Interviewer: The binder covers a surface of loops, strands and helix on a HicA family toxin, from a type II toxin-antitoxin system.

The target sequence is: MGQRLPPVKWKELVKKLQQFGFSGPFIGGRHPYMVKGNLVLTIPNPHKGDIGIVLLLKILKQARINKDEWLNQ

The starting antibody Fv, numbered sequentially along each chain, is: VH: QVQLVQSGAEVKKPGASVKLSCKASGFTFANADFSWVRQAPGQGLEWMGEIIVFLDTANYAQKFQGRVTITADTSTSTAYMELSSLRSEDTAVYYCARELLILVDKRSGLAVYLMVSWGQGTLVTVSS VL: DIQMTQSPSSLSASVGDKVTITCHASQGIGVYLAWYQQKPGKAPKPLIYAASRLQSGVPSRFSGGGSGADYTLTISSLQPEDFATYYCQQSLSSPVTFGQGTKVEIK

Computed backbone of the complex, before any changes:
């Protein structure tokens, strides 16, 4: 019943995370990250290709965004 | 409570390899970053590399590139460091350390890394 | 690589003394500086992050200062448990680098 989670480009990931209330991206120190309240979320840029489904699911779990919320945004 | 428990001391001959372990508990392992830092007898601290567990991505200091491999096993919550082609100069205590990205200023989004928790260290002695 | 140089390499002090340790980075590192304390036979523990922020559980007699490329760790009134080696560390870029350490000994 649930929709499949497609891969995303890094810029699209950032844009959608902003819609979920994240600030950033911030490029300080060693890896890009975004912030929502006290939550700090690392969002490494692959530079080529998409952020794959496995990594995206891990990012959404850390961001406390369920798959249905992500797909309906 | 966070714990990092490292494997026991090792004695190796030049040219051998060693693989050290760092068993983690008290936090979500898959969300962690780990660094490996060594300290030769009477010397300071030297960073060897890191692993970003949820990316399964390791980064190494140039000095160790080609000789060091850092991995993680999420099923056992264990980080590993393997150092090959050992020399007497590799005699040191090897630490694993958990790194956190700590929010400093919520408004600007400024955050900094800190090695918040360290294992007890593993002595590796390389002698002929 | 960013080189971190501490001064002095060692010092002798008495309980109650004010102690200041300096750390120089070979380029500007902003707030990306931490201080660690290490006692013999033990792993380092964090004291200061973001140049001046006290880590949880660290006594208020410890303070960090400085900016740009020059930083200080100050112990306002040295206690018996503060005799240790202190390291600064930059976290701005890879490779992560530490100062060579400053050993604080009993006079």
């Amino acid at each position: 019943m649930g929709q499949r989670l497609p891969p995303v480009k890094w810029k699209e990931l950032v844009k959608k995370l902003q819609q979920f209330g994240f600030s950033g991206p911030f490029i300080g120190g060693r890896h890009p990250y975004m912030v929502k309240g006290n939550l700090v979320l690392t969002i490494p840029n692959p530079h080529k290709g998409d952020i794959g489904i496995v990594l995206l699911l891990k990012i959404l779990k850390q961001a406390r965004i369920n798959k249905d919320e992500w797909l309906n945004q | 409570q966070v714990q990092l428990v490292q494997s026991g001391a090792e004695v190796k001959k030049p040219g051998a390899s060693v693989k050290l372990s760092c068993k983690a508990s008290g936090f979500t392992f898959a969300n962690a970053d780990f660094s490996w830092v060594r300290q030769a007898p009477g010397q300071g601290l030297e960073w060897m590399g890191e692993i970003i567990v949820f990316l399964d991505t390791a980064n190494y200091a140039q000095k160790f590139q080609g000789r060091v491999t850092i991995t993680a096993d999420t099923s056992t919550s264990t980080a590993y460091m393997e150092l090959s082609s050992l020399r007497s100069e590799d005699t040191a205590v090897y630490y694993c350390a958990r790194e956190l990205l700590i929010l400093v200023d919520k408004r600007s989004g400024l955050a900094v890394y800190l090695m918040v928790s360290w294992g007890q260290g593993t002595l590796v002695t390389v002698s002929s | 690589d960013i080189q971190m140089t501490q001064s002095p390499s060692s010092l002798s002090a008495s309980v109650g003394d004010k102690v200041t340790i300096t750390c120089h980075a070979s380029q500007g590192i902003g707030v990306y500086l931490a201080w660690y304390q290490q006692k013999p036979g033990k792993a380092p523990k964090p004291l200061i992050y973001a140049a001046s922020r006290l880590q949880s559980g660290v006594p208020s007699r410890f303070s960090g200062g400085g900016s740009g490329a020059d930083y200080t760790l100050t112990i306002s009134s040295l206690q018996p448990e503060d005799f240790a080696t202190y390291y600064c560390q930059q976290s701005l870029s890879s490779p992560v680098t530490f100062g060579q350490g400053t050993k604080v000994e009993i006079k």

How do they meet?

Designer: Heavy CDR3 lies against the target's strands, heavy CDR1 and CDR2 reach its helix, and both chains meet the loop carrying target R30. All structures and binding effects here are predicted by a model, not measured in experiments.

Interviewer: The baseline is the best design so far, initially this one. What does heavy N31F do?

Designer: Heavy N31 hydrogen-bonds to target Q62. With the mutation, the design scores level with the baseline. The ring rests against target K58 and Q62, perhaps offsetting the lost hydrogen bond and heavy F54's lost contact with target T42.

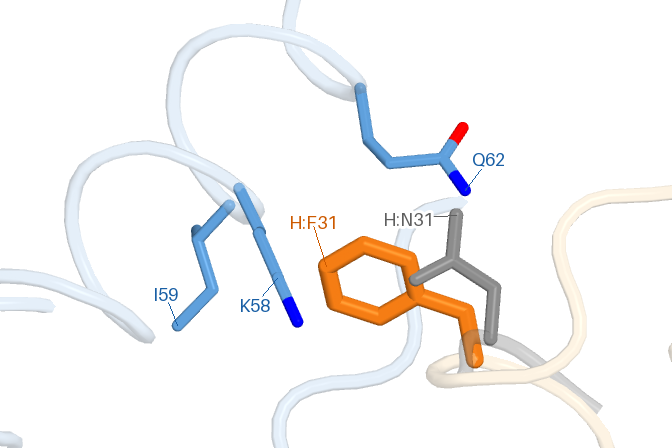
Heavy N31F near target K58, I59 and Q62, with the old side chain gray, the new one orange and target residues blue. These views use one predicted model apiece and draw its polar contacts as dashes; the description keeps to bonds found in a majority of the models.

Interviewer: And heavy F54L with light L92Y?

Designer: Heavy F54 lies against target T42, L55 and K58, while light L92 grazes target G29 and R30. Predicted affinity falls. The binder cannot be placed reliably, so no contacts show which mutation is responsible.

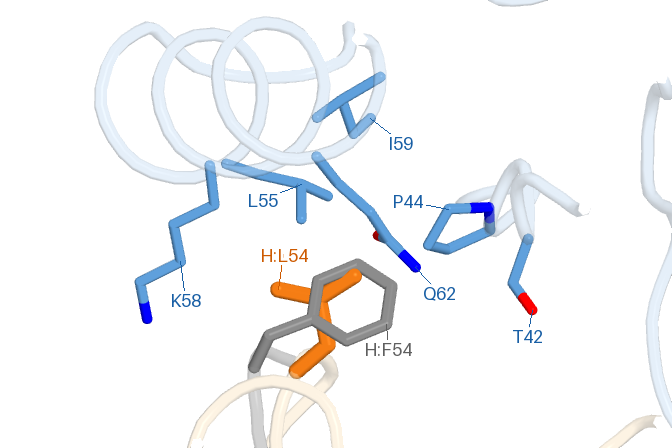
Heavy F54L among target T42, P44, L55, K58, I59 and Q62.

Interviewer: What about heavy S108T?

Designer: This CDR3 serine only brushes target F26. Predicted affinity holds steady. Threonine touches it just as lightly, so the extra methyl group probably finds little to do.

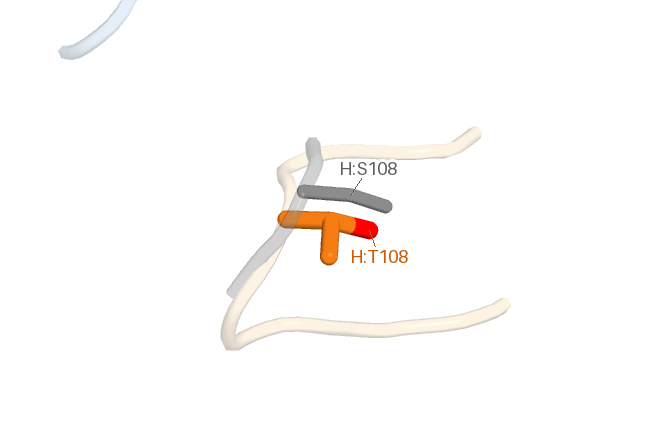
Heavy S108T, with no target residue close enough to draw.

Interviewer: Suppose heavy F54S comes with heavy L103F?

Designer: Heavy F54 sits against the target's helix, and heavy L103 covers target V35 and V40 on the strands. The design scores below the baseline and has no dependable pose. Serine may give up nonpolar contact, or phenylalanine may crowd the valines.

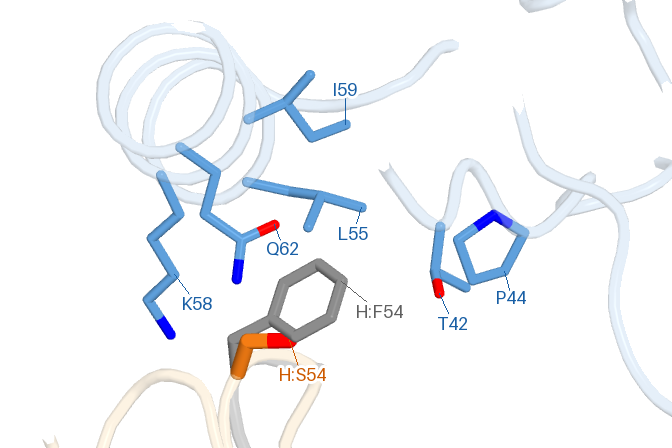
Heavy F54S, laid onto the earlier pose, near target T42, L55 and K58.

Interviewer: How does light L92H fare?

Designer: The leucine sits at the fringe of target G29 and R30. The modelled interface is about as good as before. Histidine stays equally peripheral, which may explain the tolerance, though heavy F54 loses touch with target T42.

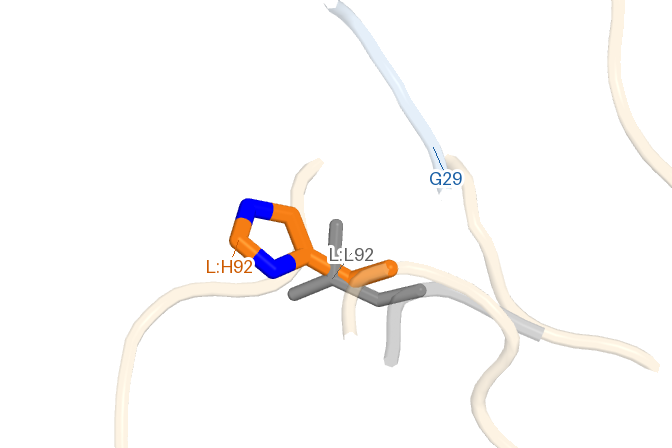
Light L92H beside target G29.

Interviewer: What happens with heavy E99N and light S91W?

Designer: Heavy E99 forms a salt bridge with target R30, and light S91 skims target G29 and R30. The modelled interface deteriorates, leaving the pose uncertain. Removing a charge and adding bulk beside the arginine are both plausible causes.

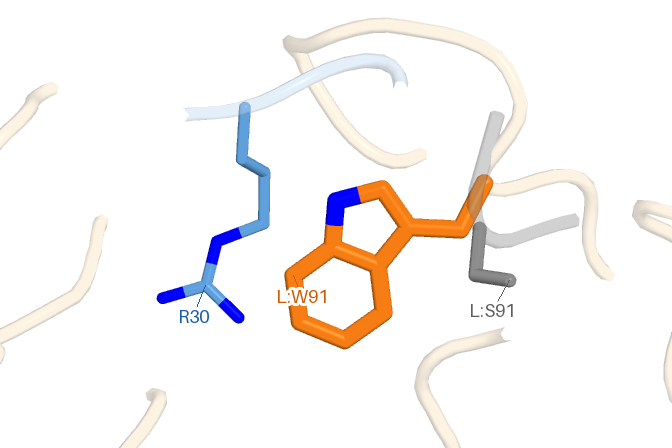
Light S91W beside target R30.

Interviewer: And heavy K106H with light L92T?

Designer: Heavy K106 leans on target G37, while light L92 has only its glancing contacts. This design scores about the same as the baseline. Histidine shifts to target N38 and hydrogen-bonds there, and threonine brushes target G28 through R30. One edge contact seems to substitute for another.

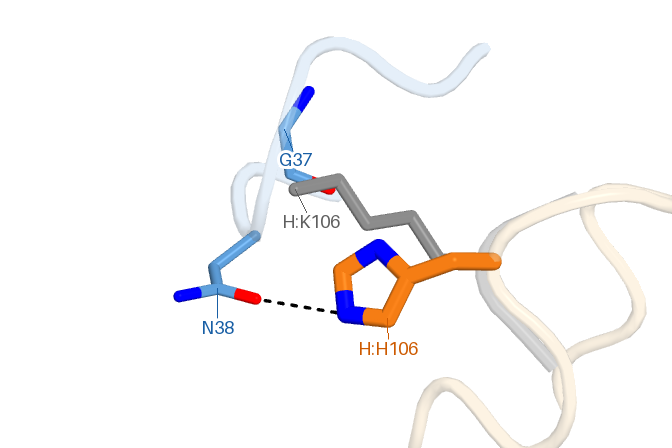
Heavy K106H near target G37 and N38.

Interviewer: What about heavy I52L with heavy L55I?

Designer: In CDR2, heavy I52 contacts target H31, and heavy L55 contacts target P44 and L55. Predicted affinity is essentially unchanged. Both replacements keep those partners, as might be expected of nonpolar isomers, while heavy F54 trades target T42 for I59.

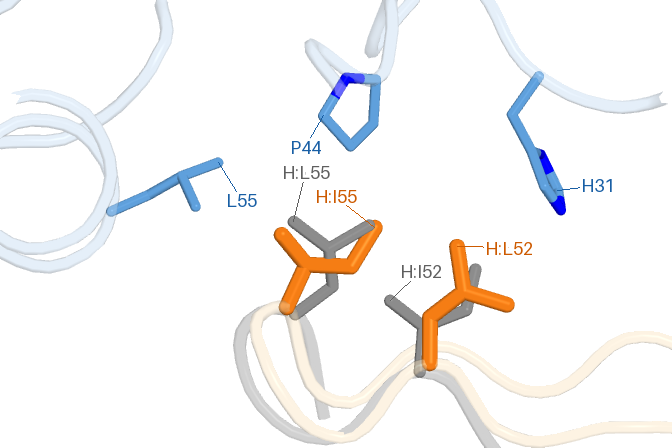
Heavy L55I and I52L with target H31, P44 and L55.

Interviewer: And heavy A30G with light S94D?

Designer: Heavy A30 has no consistent target contact, and light S94 just reaches target R30. The modelled interface neither improves nor deteriorates, so the starting design remains the baseline. Aspartate adds a salt bridge to target R30, and the contacts don't explain why the pair gains nothing.

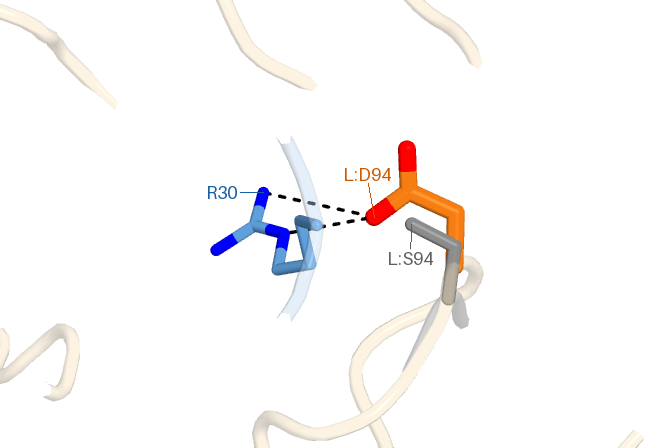
Light S94D beside target R30.

Interviewer: What comes of heavy L55Q with heavy Y113S?

Designer: Heavy L55 rests on target P44 and L55, and heavy Y113, in CDR3, lies against target R30. Predicted affinity rises, and both mutations enter the baseline. Glutamine keeps the contact with target L55, while serine hydrogen-bonds to target R30. A smaller neighbor may accommodate the arginine better, but this design cannot separate the two mutations.

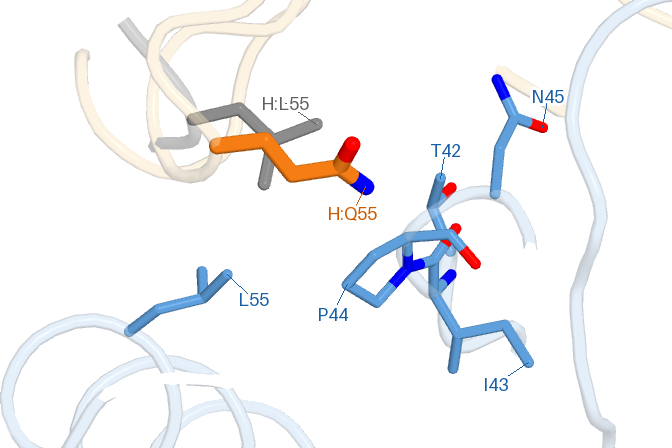
Heavy L55Q near target T42, I43, P44, N45 and L55.

Interviewer: How about heavy L101Y with light V96Y?

Designer: Heavy L101 nestles against target Y33 and V40, and light V96 against target R30. The design scores far below the baseline, with no trustworthy placement. Either tyrosine could be too bulky for its site.

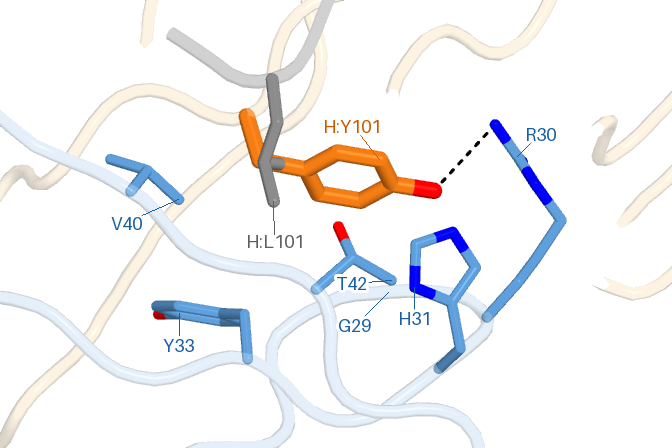
Heavy L101Y among target residues including H31, Y33, V40 and T42.

Interviewer: And heavy S108T together with heavy S113N?

Designer: Heavy S108 grazes target F26, and heavy S113 has its hydrogen bond to target R30. The modelled interface deteriorates. Asparagine loses that bond. Heavy F54 also leaves target T42 and L55 for K61, while heavy Q55 gains hydrogen bonds to target Q62 and the target T42 backbone. Since heavy S108T alone is neutral in the starting design, the larger side chain at heavy 113 is the likelier cause.

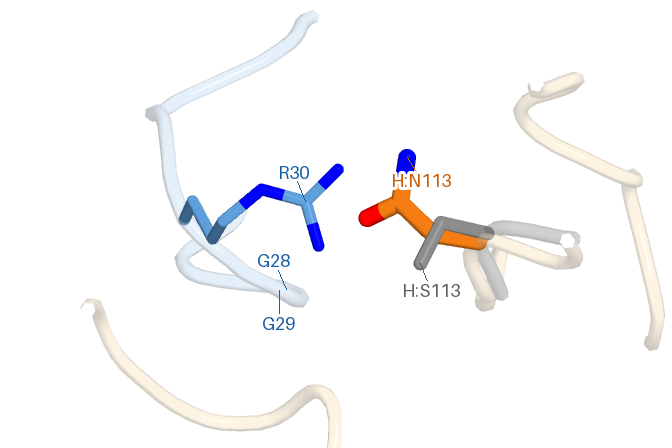
Heavy S113N near target G28, G29 and R30.

Interviewer: What does heavy E99G do?

Designer: It replaces a glutamate paired with target R30. Predicted affinity falls sharply, and no reliable pose emerges. This single mutation suggests the salt bridge matters greatly, although glycine could also loosen the base of heavy CDR3.

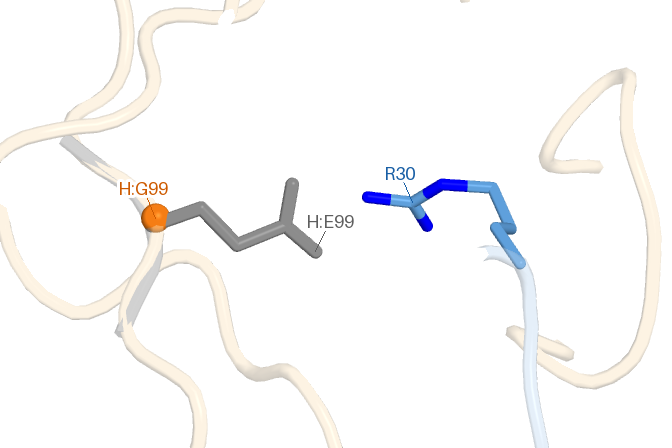
Heavy E99G beside target R30.

Interviewer: And heavy A111V?

Designer: The alanine sits against target Y33 and makes a backbone hydrogen bond to it. The modelled interface deteriorates severely. The pose is too uncertain to give contacts, but a branched side chain may prevent the close approach that bond needs.

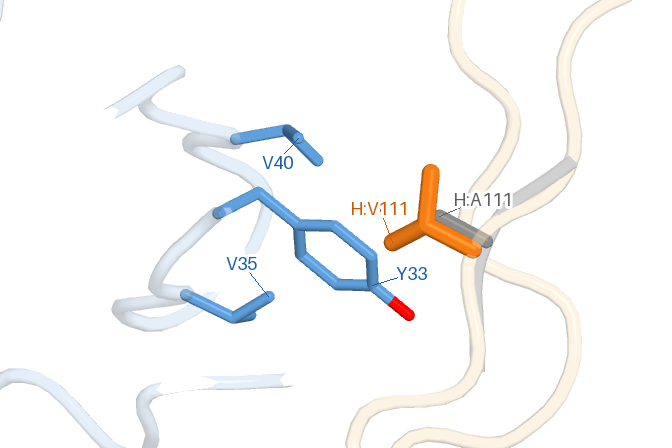
Heavy A111V near target Y33, V35 and V40.

Interviewer: What about heavy F54L with light S94D?

Designer: In this baseline, heavy F54 contacts target T42, L55, K58 and Q62, and light S94 skims target R30. The design scores above the baseline, so both mutations are kept. Leucine retains the contact with target K58, aspartate forms a salt bridge to target R30, and heavy S113 loses its hydrogen bond to that arginine. The added charge may help, but each mutation appears in an earlier pair without benefit, so context seems to matter and neither earns sole credit.

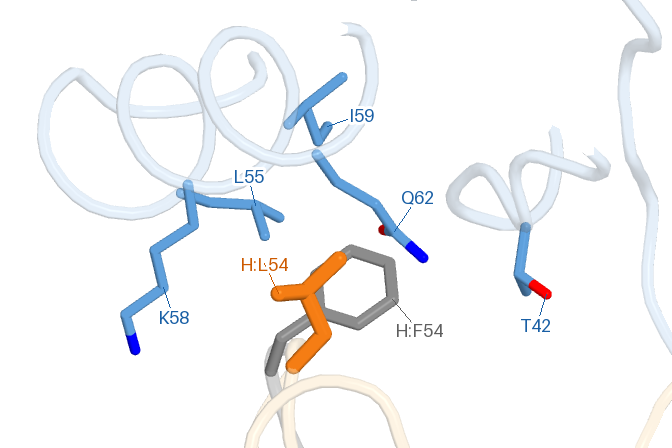
Heavy F54L with target T42, L55, K58, I59 and Q62.

Interviewer: How does heavy N31F fare on this baseline?

Designer: Here heavy N31 touches target Q62 without a hydrogen bond. The modelled interface improves, and the mutation is carried forward. Phenylalanine lies along target K61 and Q62, and heavy L54 gains contact with target I59. Unlike in the starting design, there is no hydrogen bond to sacrifice, which may let the added nonpolar contact pay off.

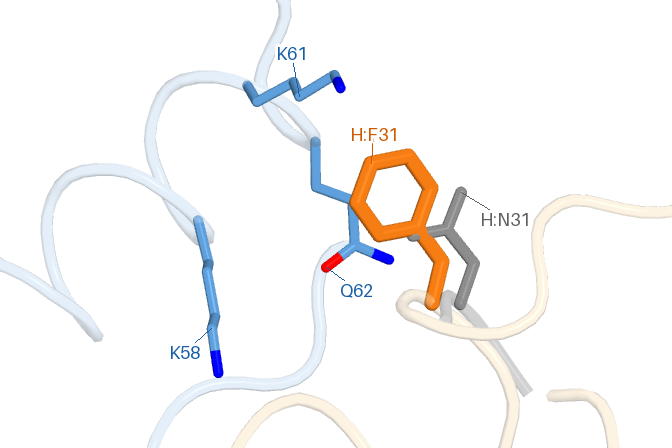
Heavy N31F near target K58, K61 and Q62.

Interviewer: And heavy L101R?

Designer: The leucine covers target Y33 and V40. Predicted affinity stays about level, so the baseline keeps leucine. Arginine preserves both contacts and hydrogen-bonds to target T42 and the target H31 backbone. Heavy A111 gains contact with target V40, but light Y32 loses a hydrogen bond to the target G28 backbone. That loss and the cost of burying a charge may cancel the gains.

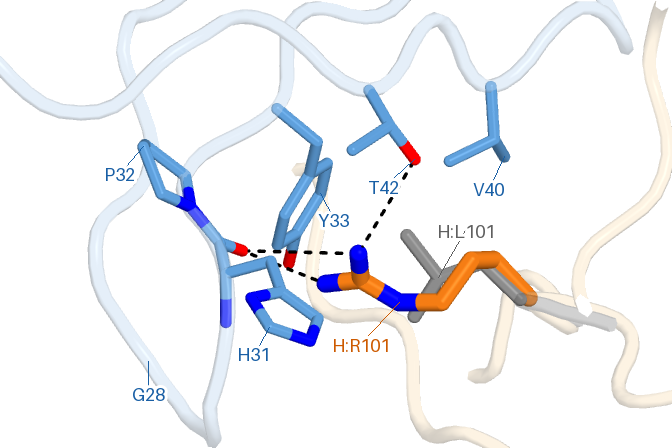
Heavy L101R among target G28, H31, P32, Y33, V40 and T42.

Interviewer: What happens with heavy S113Y?

Designer: This restores the original tyrosine where serine now only brushes target R30. Predicted affinity falls steeply. The ring presses against target R30 and H31, while heavy L54 loses target I59 and heavy Q55 loses a hydrogen bond to the target I43 backbone. Bulk here probably displaces heavy CDR2, suggesting that serine's value lies in being small.

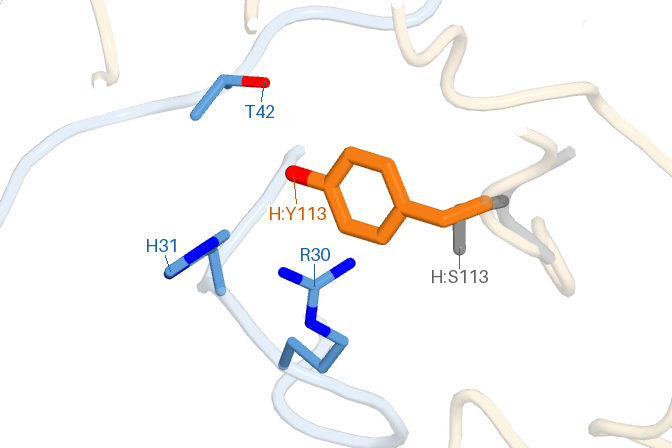
Heavy S113Y near target R30, H31 and T42.

Interviewer: Which design is best overall?

Designer: The one carrying heavy N31F, F54L, L55Q and Y113S with light S94D. It scores far above the start, and its interface is predicted with moderate confidence.

Its sequence is: VH: QVQLVQSGAEVKKPGASVKLSCKASGFTFAFADFSWVRQAPGQGLEWMGEIIVLQDTANYAQKFQGRVTITADTSTSTAYMELSSLRSEDTAVYYCARELLILVDKRSGLAVSLMVSWGQGTLVTVSS VL: DIQMTQSPSSLSASVGDKVTITCHASQGIGVYLAWYQQKPGKAPKPLIYAASRLQSGVPSRFSGGGSGADYTLTISSLQPEDFATYYCQQSLSDPVTFGQGTKVEIK

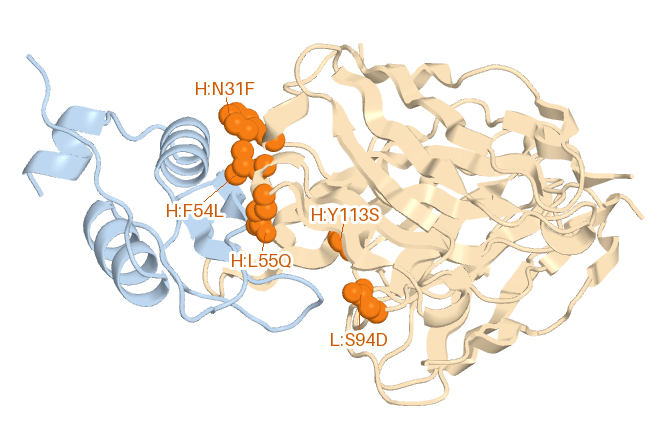
The whole final complex, with the target pale blue, the binder pale orange and side chains that differ from the start as orange spheres.

Interviewer: So what does this target want from a binder?

Designer: The predictions favor negative charge and room around target R30. Heavy E50, heavy E99 and light D94 supply salt bridges, with a small serine at heavy 113 and a compact valine at light 96. Along the same loop, light Y32 meets target G28 and G29, and heavy I52 meets target H31.

On the strands, they favor heavy G109 and A111 making backbone hydrogen bonds to target Y33, with leucines at heavy 101 and 103 covering the nonpolar surface, though arginine is tolerated at 101. Toward the helix, they favor an aromatic ring at heavy 31 once the other mutations are present, including leucine at heavy 54 and a hydrogen-bonding glutamine at heavy 55.

They argue against removing heavy E99 or enlarging heavy A111 or S113. Large aromatics at heavy 101 or 103, or light 91, 92 or 96, also look risky, though that evidence comes only from paired mutations. Modest changes at edge positions such as heavy 106 and 108 bring no predicted gain.